# Reading an antibody interface on a haemolysin-type calcium-binding-related domain

The target was a haemolysin-type calcium binding-related domain-containing protein from Pseudomonadota, and the binder was an antibody Fv with a heavy chain (HC) and a light chain (LC). Nobody measured binding for anything described here: the structures and the outcomes alike were computed. Residue numbers run sequentially along each chain as shown.

Target: MNLNNQLKGNSGANSLTGAAGNDTLDGQGGADTLTGGVGNDTYLLGRGYGSDTVVESDSTAGNTDVALFATGIATDQLWFTKATNNLEVTIIGTSDKLVIKDWYVGNGNHVEQFKTSDGKTLLDSQVQNLVNAMASFAPPAPGQTSLPSNYHASLDTVIAANWK

Starting binder: VH: QVQLKQSGPGLVQPSQSLSITCTVSGFSDNDNVIHWVRQSPGKGLEWLGVIISEDLKIYNTPFTSRLSINKDNSKSQVFFKMNSLQSNDTAIYYCARPLDYKPGGFSYWGQGTLVTVSA VL: DILLTQSPVILSVSPGERVSFSCRASQSVSSYLHWYQQRTNGSPRLLIKYASTLADGIPSRFSGSGSGTDFTLSINSVESEDIADYYCQQRKDFPITFGAGTKLELK

Here is the predicted structure of the unmutated complex.
């Protein structure tokens, strides 16, 4: 018997474990480790959160784990990269990112949806389209809060085709 | 063995269109990133454009109005089309591919297609 | 557009000599700078990627250095098969641009 938990960290490095149930994990600041466990879990990322690592160990059919980006973070402010075996989703110009551990090791390690607070959704099956497109560009520089205008001209269509 | 093979005509009349097909073999997947580069005595190596995906094609600014790059993943083919050729478009045209999506340089090149635009 | 200026236009050397090729970018390209060799009637061949990393199958007599705006390709002991044109390429931003090349020839 498992409860749906609301887990919040603080500004330090935290380890948040939801175990079973439909949990919401909010690491806040610091370099946090977030483990939702079994169930439909939500992982929050906002500005100032630093580098948070999501550990998914079971992607049982029918589960929907969600990475939710806080208010004020738009789809064109998220930079998707492969780093060794991990997926990284970075808020452009910052060090704030969600690291999905072992994303490329197997689909059982995936978060199924990425959502912005304005209601746009990216499915895990569409993530690689963004990773491949963005890999072709130098990453936006630290301190840039929006994509360069020439990046917009190239990437806006790809972003719109994959985020719904 | 990775190979990029180019096919298409070598002699083009002024104001006509150039079409070159780049056929890619030896990769384990069919998602080919193909750049196009031409080489002429007057301008050296000149990057023309790239197809990264169906939703991401980038053309060098002087060519945006007359260049079209498309692909057929089922045949591992990329199609280069340029309209309204003039004599200063005489060059060797290459397709080229990086090792992956990263900006690591062009590891693979086609054999080149010499295109002569006759008067 | 990022302009790449290669110098000199021609290098004339004897076999066994050390030679260096210069490439200067009009703005920083970080390490997104690549070097190519092109022999007569051949396609370009990637030599150095990311300013200093040897491409697969390239002899160790080739090396690259630099970051930002100033880059160097070196051959520590020139062989006759190295007679070719050499080009730098930036991949930092679109449009991708190349230098005008340096011709290596025997004295």
């Amino acid at each position: 018997m498992n409860l749906n938990n609301q887990l919040k960290g603080n500004s330090g490095a935290n380890s948040l474990t939801g175990a079973a149930g439909n949990d919401t994990l909010d690491g806040q600041g610091g370099a946090d480790t977030l483990t939702g466990g079994v169930g439909n879990d939500t992982y929050l990322l906002g500005r100032g959160y630093g580098s948070d690592t999501v550990v998914e160990s079971d992607s049982t059919a029918g589960n929907t784990d969600v990475a939710l980006f806080a208010t004020g973070i738009a789809t064109d402010q998220l930079w998707f990269t492969k780093a060794t075996n991990n997926l990284e989703v970075t808020i452009i110009g910052t060090s704030d990112k969600l690291v999905i551990k072992d994303w490329y090791v197997g689909n059982g390690n995936h978060v199924e949806q990425f959502k912005t607070s304005d209601g746009k959704t990216l499915l895990d099956s569409q993530v690689q389209n963004l990773v491949n497109a963005m890999a072709s560009f130098a990453p936006p520089a630290p301190g840039q809060t929006s994509l360069p205008s020439n990046y917009h001209a190239s990437l806006d269509t790809v972003i719109a085709a994959n985020w719904k | 063995q990775v190979q990029l093979k180019q096919s298409g005509p070598g002699l083009v009349q002024p104001s006509q269109s150039l079409s070159i097909t780049c056929t890619v073999s030896g990769f384990s997947d069919n998602d080919n990133v193909i750049h196009w580069v031409r080489q002429s005595p007057g301008k050296g190596l000149e990057w023309l454009g790239v197809i990264i995906s169906e939703d991401l094609k980038i053309y060098n600014t002087p060519f945006t109005s007359r260049l079209s790059i498309n692909k057929d993943n089922s045949k591992s083919q990329v199609f280069f089309k340029m309209n309204s050729l003039q004599s200063n478009d005489t060059a060797i045209y290459y397709c080229a591919r990086p090792l992956d999506y990263k900006p690591g340089g062009f590891s693979y090149w086609g054999q080149g297609t010499l295109v002569t635009v006759s008067a | 557009d990022i302009l790449l200026t290669q110098s000199p236009v021609i290098l004339s050397v004897s076999p066994g000599e050390r030679v260096s090729f210069s490439c200067r970018a009009s703005q920083s390209v970080s390490s997104y700078l690549h070097w190519y060799q092109q022999r007569t009637n051949g396609s370009p061949r990637l030599l150095i990627k990311y300013a200093s990393t040897l491409a697969d199958g390239i002899p160790s007599r080739f090396s690259g250095s630099g970051s930002g705006t100033d880059f160097t390709l070196s051959i520590n002991s020139v062989e006759s098969e190295d007679i070719a044109d050499y080009y730098c390429q930036q991949r930092k931003d679109f449009p991708i641009t190349f230098g005008a090349g340096t011709k290596l020839e025997l004295k």

## How the starting design sat

The modelled site was mostly helical, with target Ala133, Ser136 and Ser154 on helices and Phe137 and Ala138 on a loop. From CDR-H2, HC Ile52 lay against target Ser136, HC Leu56 against Ala133 and Ser154, and HC Ile58 against Phe137. On the other chain, LC Tyr32 covered target Ala138, LC Phe94 covered Ser136 and Phe137, and the LC Arg91 side chain hydrogen-bonded to the backbone of Ser136. "The reference" below means the best design so far.

## Around Ser136 and Ala138

Trial 1. Consider HC I52W with HC Y101A, a pair predicted to worsen binding markedly. In the reference, Ile52 packed against target Ser136, while Tyr101 in CDR-H3 made light contact with Asn132 and Ala135. The variant had no reliable modelled placement, so its new contacts could not be read. One substitution added bulk and the other removed an aromatic ring; the trial could not say which mattered. The reference stayed.

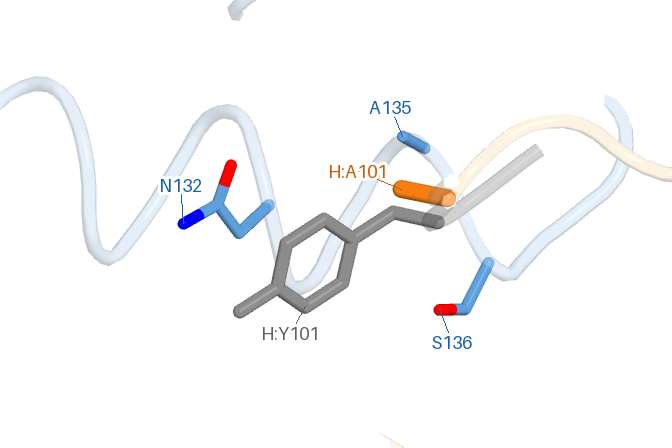
HC Y101A near target Asn132, Ala135 and Ser136, laid onto the earlier design's pose, with the old side chain gray, the new one orange and the target residues blue. The close-ups each come from a single predicted structure, whose polar contacts are dashed; only those that persist from model to model count as bonds in the text.

Trial 2. The predicted outcome of HC D31N, HC D55E and LC K92Q for engagement of the target was a large loss. Asp31 had only grazed target Asn132, Lys92 had only grazed Ala138, and Asp55 had no steady contact. No dependable pose came back, and such slight starting contacts don't explain so large a drop. The reference was unchanged.

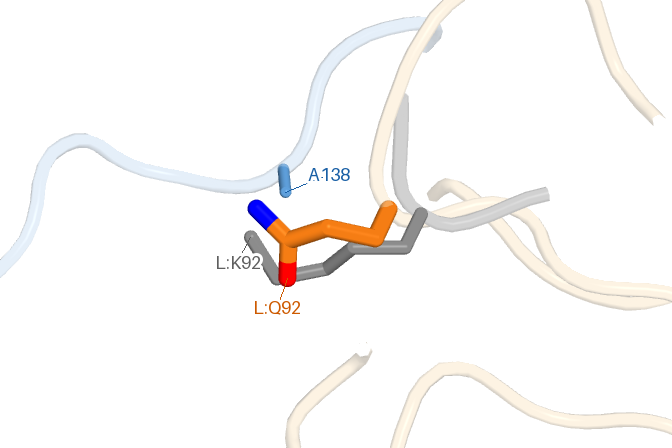
LC K92Q beside target Ala138.

Trial 3. With HC Y101L and LC Y32T applied to the binder, binding was predicted to go down sharply. Tyr101 had brushed target Asn132 and Ala135, and Tyr32 had packed against Ala138. Both substitutions removed an aromatic ring, which may have cost contact surface, but the variant's pose was too uncertain to confirm it. The reference was kept.

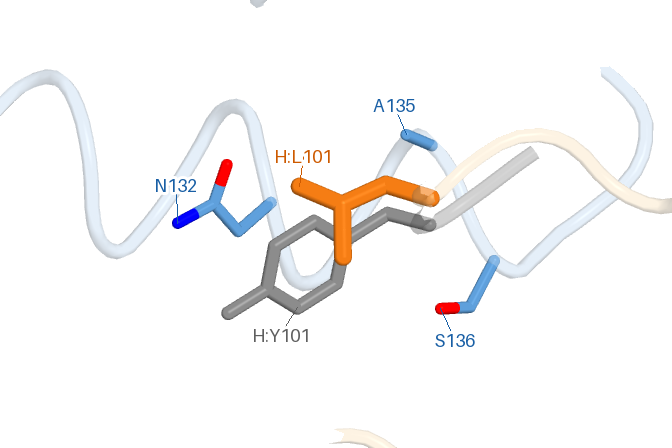
HC Y101L near target Asn132, Ala135 and Ser136, laid onto the earlier design's pose.

## The CDR-H1 and CDR-H3 loops

Trial 4. Computationally, the binder carrying HC N30T and HC P103A bound far less favorably than the reference. Asn30 had no steady target contact, and Pro103 only skimmed target Ala135. The model could not settle the variant on the target, and the old contacts offered no clear reason. Neither substitution was carried forward.

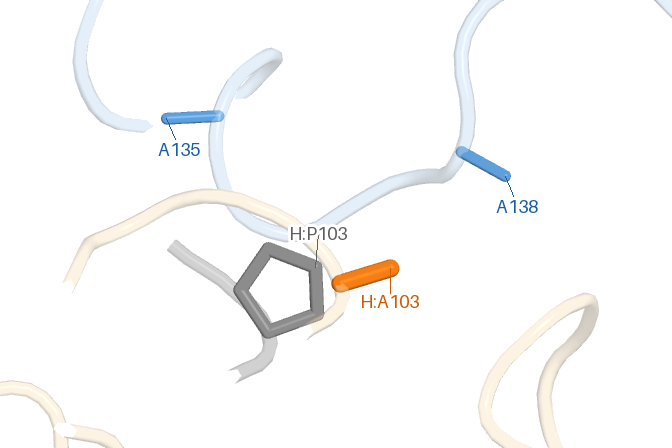
HC P103A near target Ala135 and Ala138.

Trial 5. Consider HC I58Q, HC Y101H and LC K92T, which together were predicted to worsen binding strongly. Ile58 had packed on target Phe137; Tyr101 had lightly met Asn132 and Ala135, and Lys92 had lightly met Ala138. Polar Gln58 was probably a poorer partner for Phe137 than Ile, though three changes came at once and the new pose was unreliable. The reference stood.

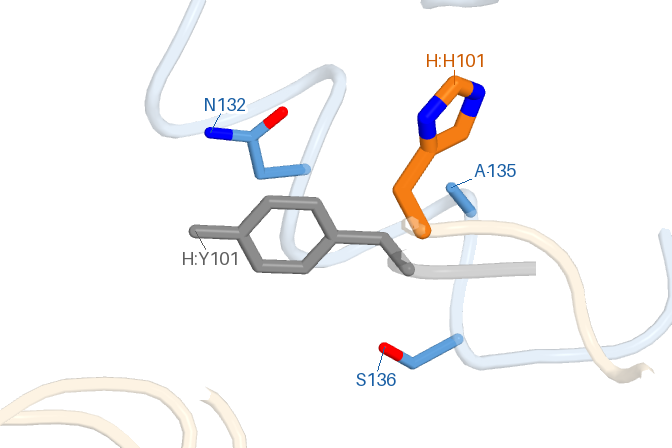
HC Y101H near target Asn132, Ala135 and Ser136, laid onto the earlier design's pose.

## CDR-H2 and its greasy contacts

Trial 6. The outcome of HC D31R, HC L56F and HC K102R for engagement of the target was predicted to be a heavy loss. Leu56 had nestled against target Ala133 and Ser154, while Asp31 and Lys102 had touched Asn132 and Ala135 only slightly. Phe is larger than Leu and may have fitted less well, but D31R also reversed a charge, and no trustworthy pose separated the effects. The reference did not change.

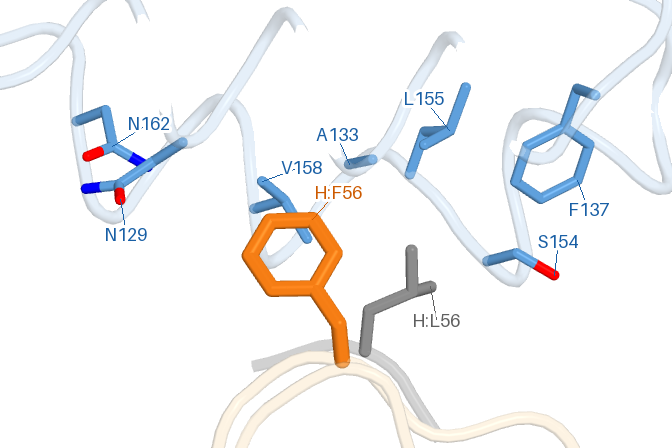
HC L56F among target residues including Ala133, Phe137, Ser154 and Val158, laid onto the earlier design's pose.

Trial 7. If HC I52L, HC I58M and LC Y32V were applied to the binder, binding was predicted to fall steeply. Ile52 had rested on target Ser136, Ile58 on Phe137 and Tyr32 on Ala138. The two heavy-chain changes kept hydrophobic side chains, whereas Y32V gave up a ring. That loss may have contributed, but with the variant's placement unresolved, blame could not be assigned. The previous reference remained.

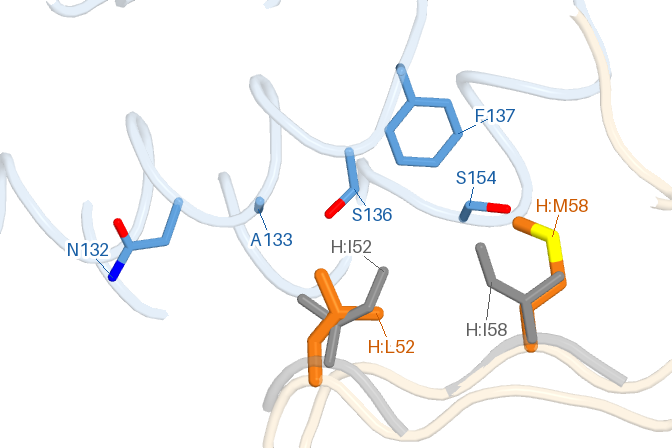
HC I58M and HC I52L near target residues including Ser136, Phe137 and Ser154, laid onto the earlier design's pose.

Trial 8. Computationally, the binder with HC Y101H, HC P103A and LC F94V compared very poorly with the reference. Phe94 had packed against target Ser136 and Phe137; Tyr101 and Pro103 had made only passing contact, both with Ala135 and Tyr101 also with Asn132. Val94 offered less surface than Phe, a plausible but unproven cause, since the new arrangement was not credible enough to read. All three were dropped.

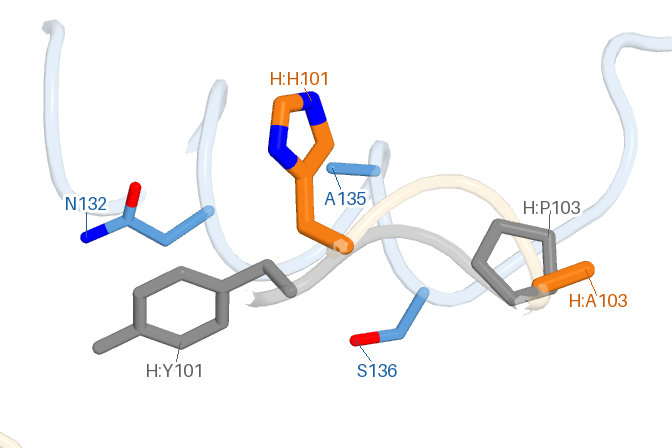
HC Y101H and HC P103A near target Asn132, Ala135 and Ser136, laid onto the earlier design's pose.

## The base of CDR-H3 and the light-chain loop

Trial 9. Consider HC P98V with LC K92Q, a pair predicted to improve binding. Residue 98 had no steady target contact before or after. At LC position 92, Lys had grazed target Ala138; Gln grazed Ala138 and also Tyr151. That small gain may have helped, but the two substitutions were never separated. K92Q had also appeared in the failed trial 2, so its effect seemed to depend on its company. Both changes entered the reference.

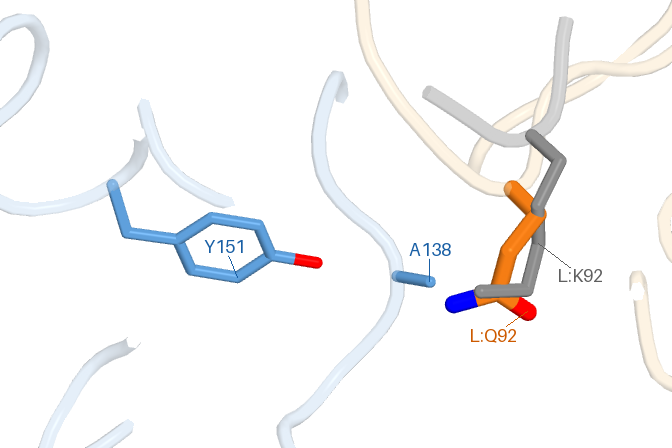
LC K92Q near target Ala138 and Tyr151.

Trial 10. The predicted outcome of HC D31N, HC D55E and HC P103A for engagement of the target was an improvement. Some contacts weakened: Asp31 had hydrogen-bonded to target Asn132, which Asn31 only touched, and Glu55 lost a faint contact with Val158. Pro103 had packed on Phe137 and Ala138; Ala103 kept Ala138 and formed a backbone-to-backbone hydrogen bond with Ala135. Elsewhere, the Tyr101 backbone hydrogen-bonded to Thr81, and Lys102 packed against Pro139. These CDR-H3 gains probably outweighed the losses, though no single substitution earned the credit. All three joined the reference.

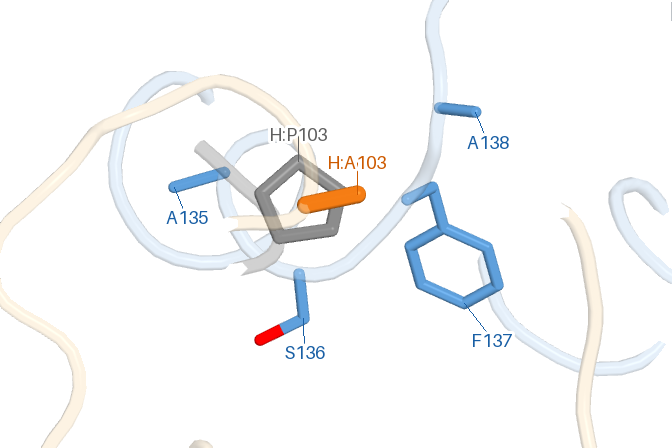
HC P103A near target Ala135, Ser136, Phe137 and Ala138.

## Tyr101, Arg91 and the helix face

Trial 11. With HC Y101V and LC F94H applied, binding was predicted to drop greatly. Tyr101 had packed on target Lys82, Val131 and Ala135, with its backbone hydrogen-bonded to Thr81. Val101 lost that bond and kept only weak contacts with Thr81, Lys82, Met134 and Ala135. His94 still packed on Phe137 but no longer on Ser136, while HC Ile52 gained Asn132. The smaller Val side chain likely gave up useful surface. The reference held.

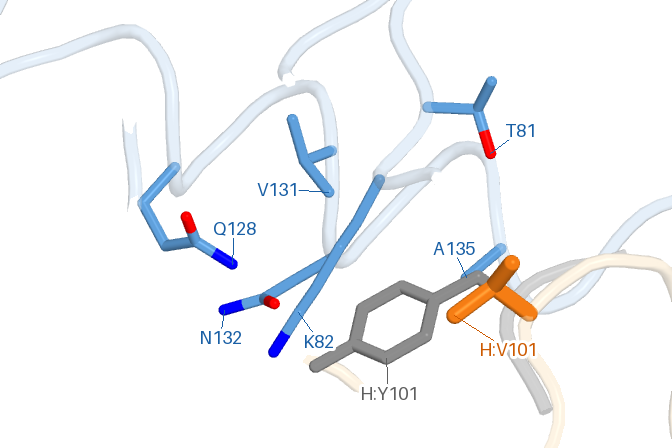
HC Y101V near target residues including Thr81, Lys82, Val131 and Ala135.

Trial 12. Computationally, the binder carrying HC I58R and LC R91W bound much less favorably than the reference. Ile58 had packed on target Phe137, and the Arg91 side chain had hydrogen-bonded to the Ser136 backbone. Arg58 put a charge where a hydrophobic residue had been, and Trp91 replaced a charged side chain with an aromatic one; either could have hurt. No usable pose showed which did. Neither was retained.

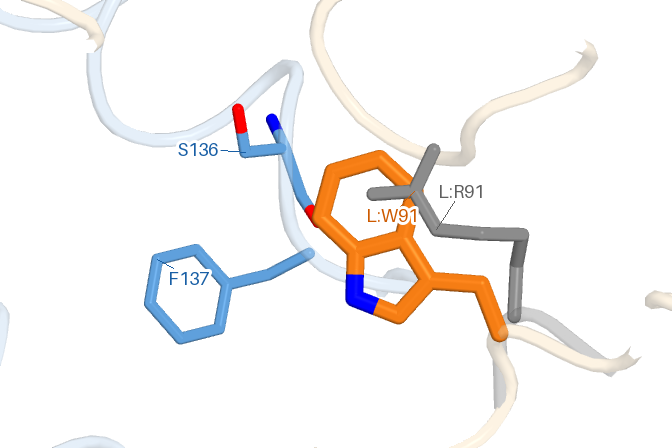
LC R91W near target Ser136 and Phe137, laid onto the earlier design's pose.

Trial 13. Consider HC V33F, HC Y101W and LC R91K, which were predicted to worsen binding. Trp101 still packed on target Lys82, Val131 and Ala135, but the backbone bond to Thr81 was gone. Lys91 touched Ser136 and Ala138 without the hydrogen bond Arg91 had made. Phe33 gained packing on Asn132, where Val33 had only brushed Ser136, while HC Ile52 lost its Ser136 contact. The lost hydrogen bonds probably mattered more than the added aromatic bulk. The reference was untouched.

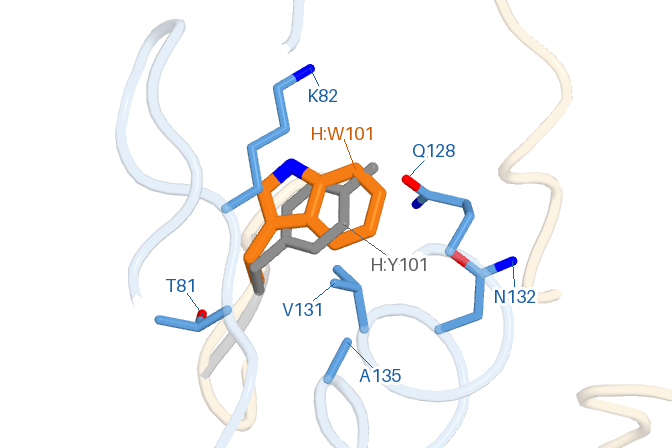
HC Y101W near target residues including Thr81, Lys82, Val131 and Ala135.

Trial 14. The outcome of HC V33A and HC D100I for engagement of the target was predicted to be a loss. Ala33, like Val33, touched target Ser136 only lightly, and Ile100 lost Asp100's slight contact with Ala135. HC Asn30 gained packing on Gln128 and a backbone hydrogen bond to Asn132, and HC Lys102 gained a backbone-to-backbone bond with Ala135. The Tyr101 backbone bond to Thr81 disappeared, which may have contributed, but this mixed picture did not fully explain the result. Neither substitution was adopted.

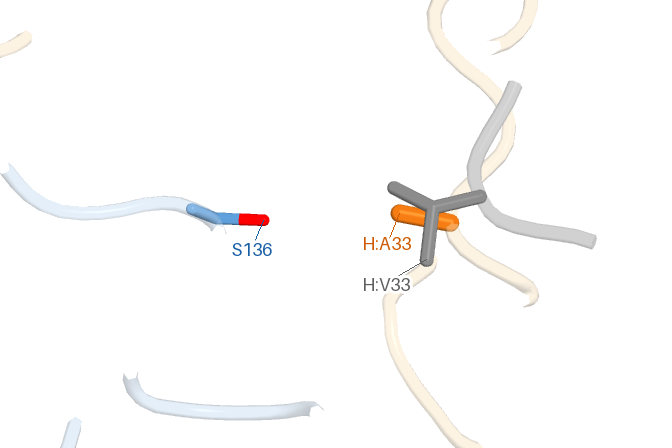
HC V33A near target Ser136.

## The final interface

The overall best was the design from trial 10, carrying HC D31N, D55E, P98V and P103A plus LC K92Q. It was predicted to bind far better than the starting design, with a confidently modelled interface.

Final binder: VH: QVQLKQSGPGLVQPSQSLSITCTVSGFSDNNNVIHWVRQSPGKGLEWLGVIISEELKIYNTPFTSRLSINKDNSKSQVFFKMNSLQSNDTAIYYCARVLDYKAGGFSYWGQGTLVTVSA VL: DILLTQSPVILSVSPGERVSFSCRASQSVSSYLHWYQQRTNGSPRLLIKYASTLADGIPSRFSGSGSGTDFTLSINSVESEDIADYYCQQRQDFPITFGAGTKLELK

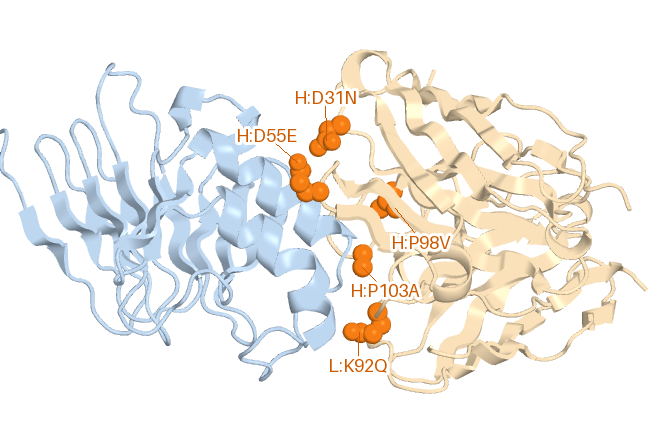
The whole final complex, with the target pale blue, the binder pale orange and the side chains that differ from the start shown as orange spheres.

## What this target wanted from a binder

The predictions favored hydrophobic residues at HC 52, 56 and 58, facing target Ser136, Ala133 with Ser154, and Phe137. Even hydrophobic swaps there sat in losing combinations, so keeping Ile, Leu and Ile was the safer reading.

They also favored Tyr at HC 101. Ala, Leu, His, Val and Trp all appeared in losing trials, though never alone. Where the contacts could be read, each loss came with a missing backbone bond to Thr81. Next to it, Ala103 worked in the final setting but not in two earlier combinations, so its value depended on context.

On LC, aromatic residues at 32 and 94 and Arg at 91 were favored, the last for its side-chain bond to the Ser136 backbone. In the final model, LC Asp93 also hydrogen-bonded to target Asn150. The predictions advised against putting polar or charged residues opposite Phe137 at HC 58, shrinking the aromatic contacts, or replacing Arg91, with the caution that every trial mixed at least two substitutions.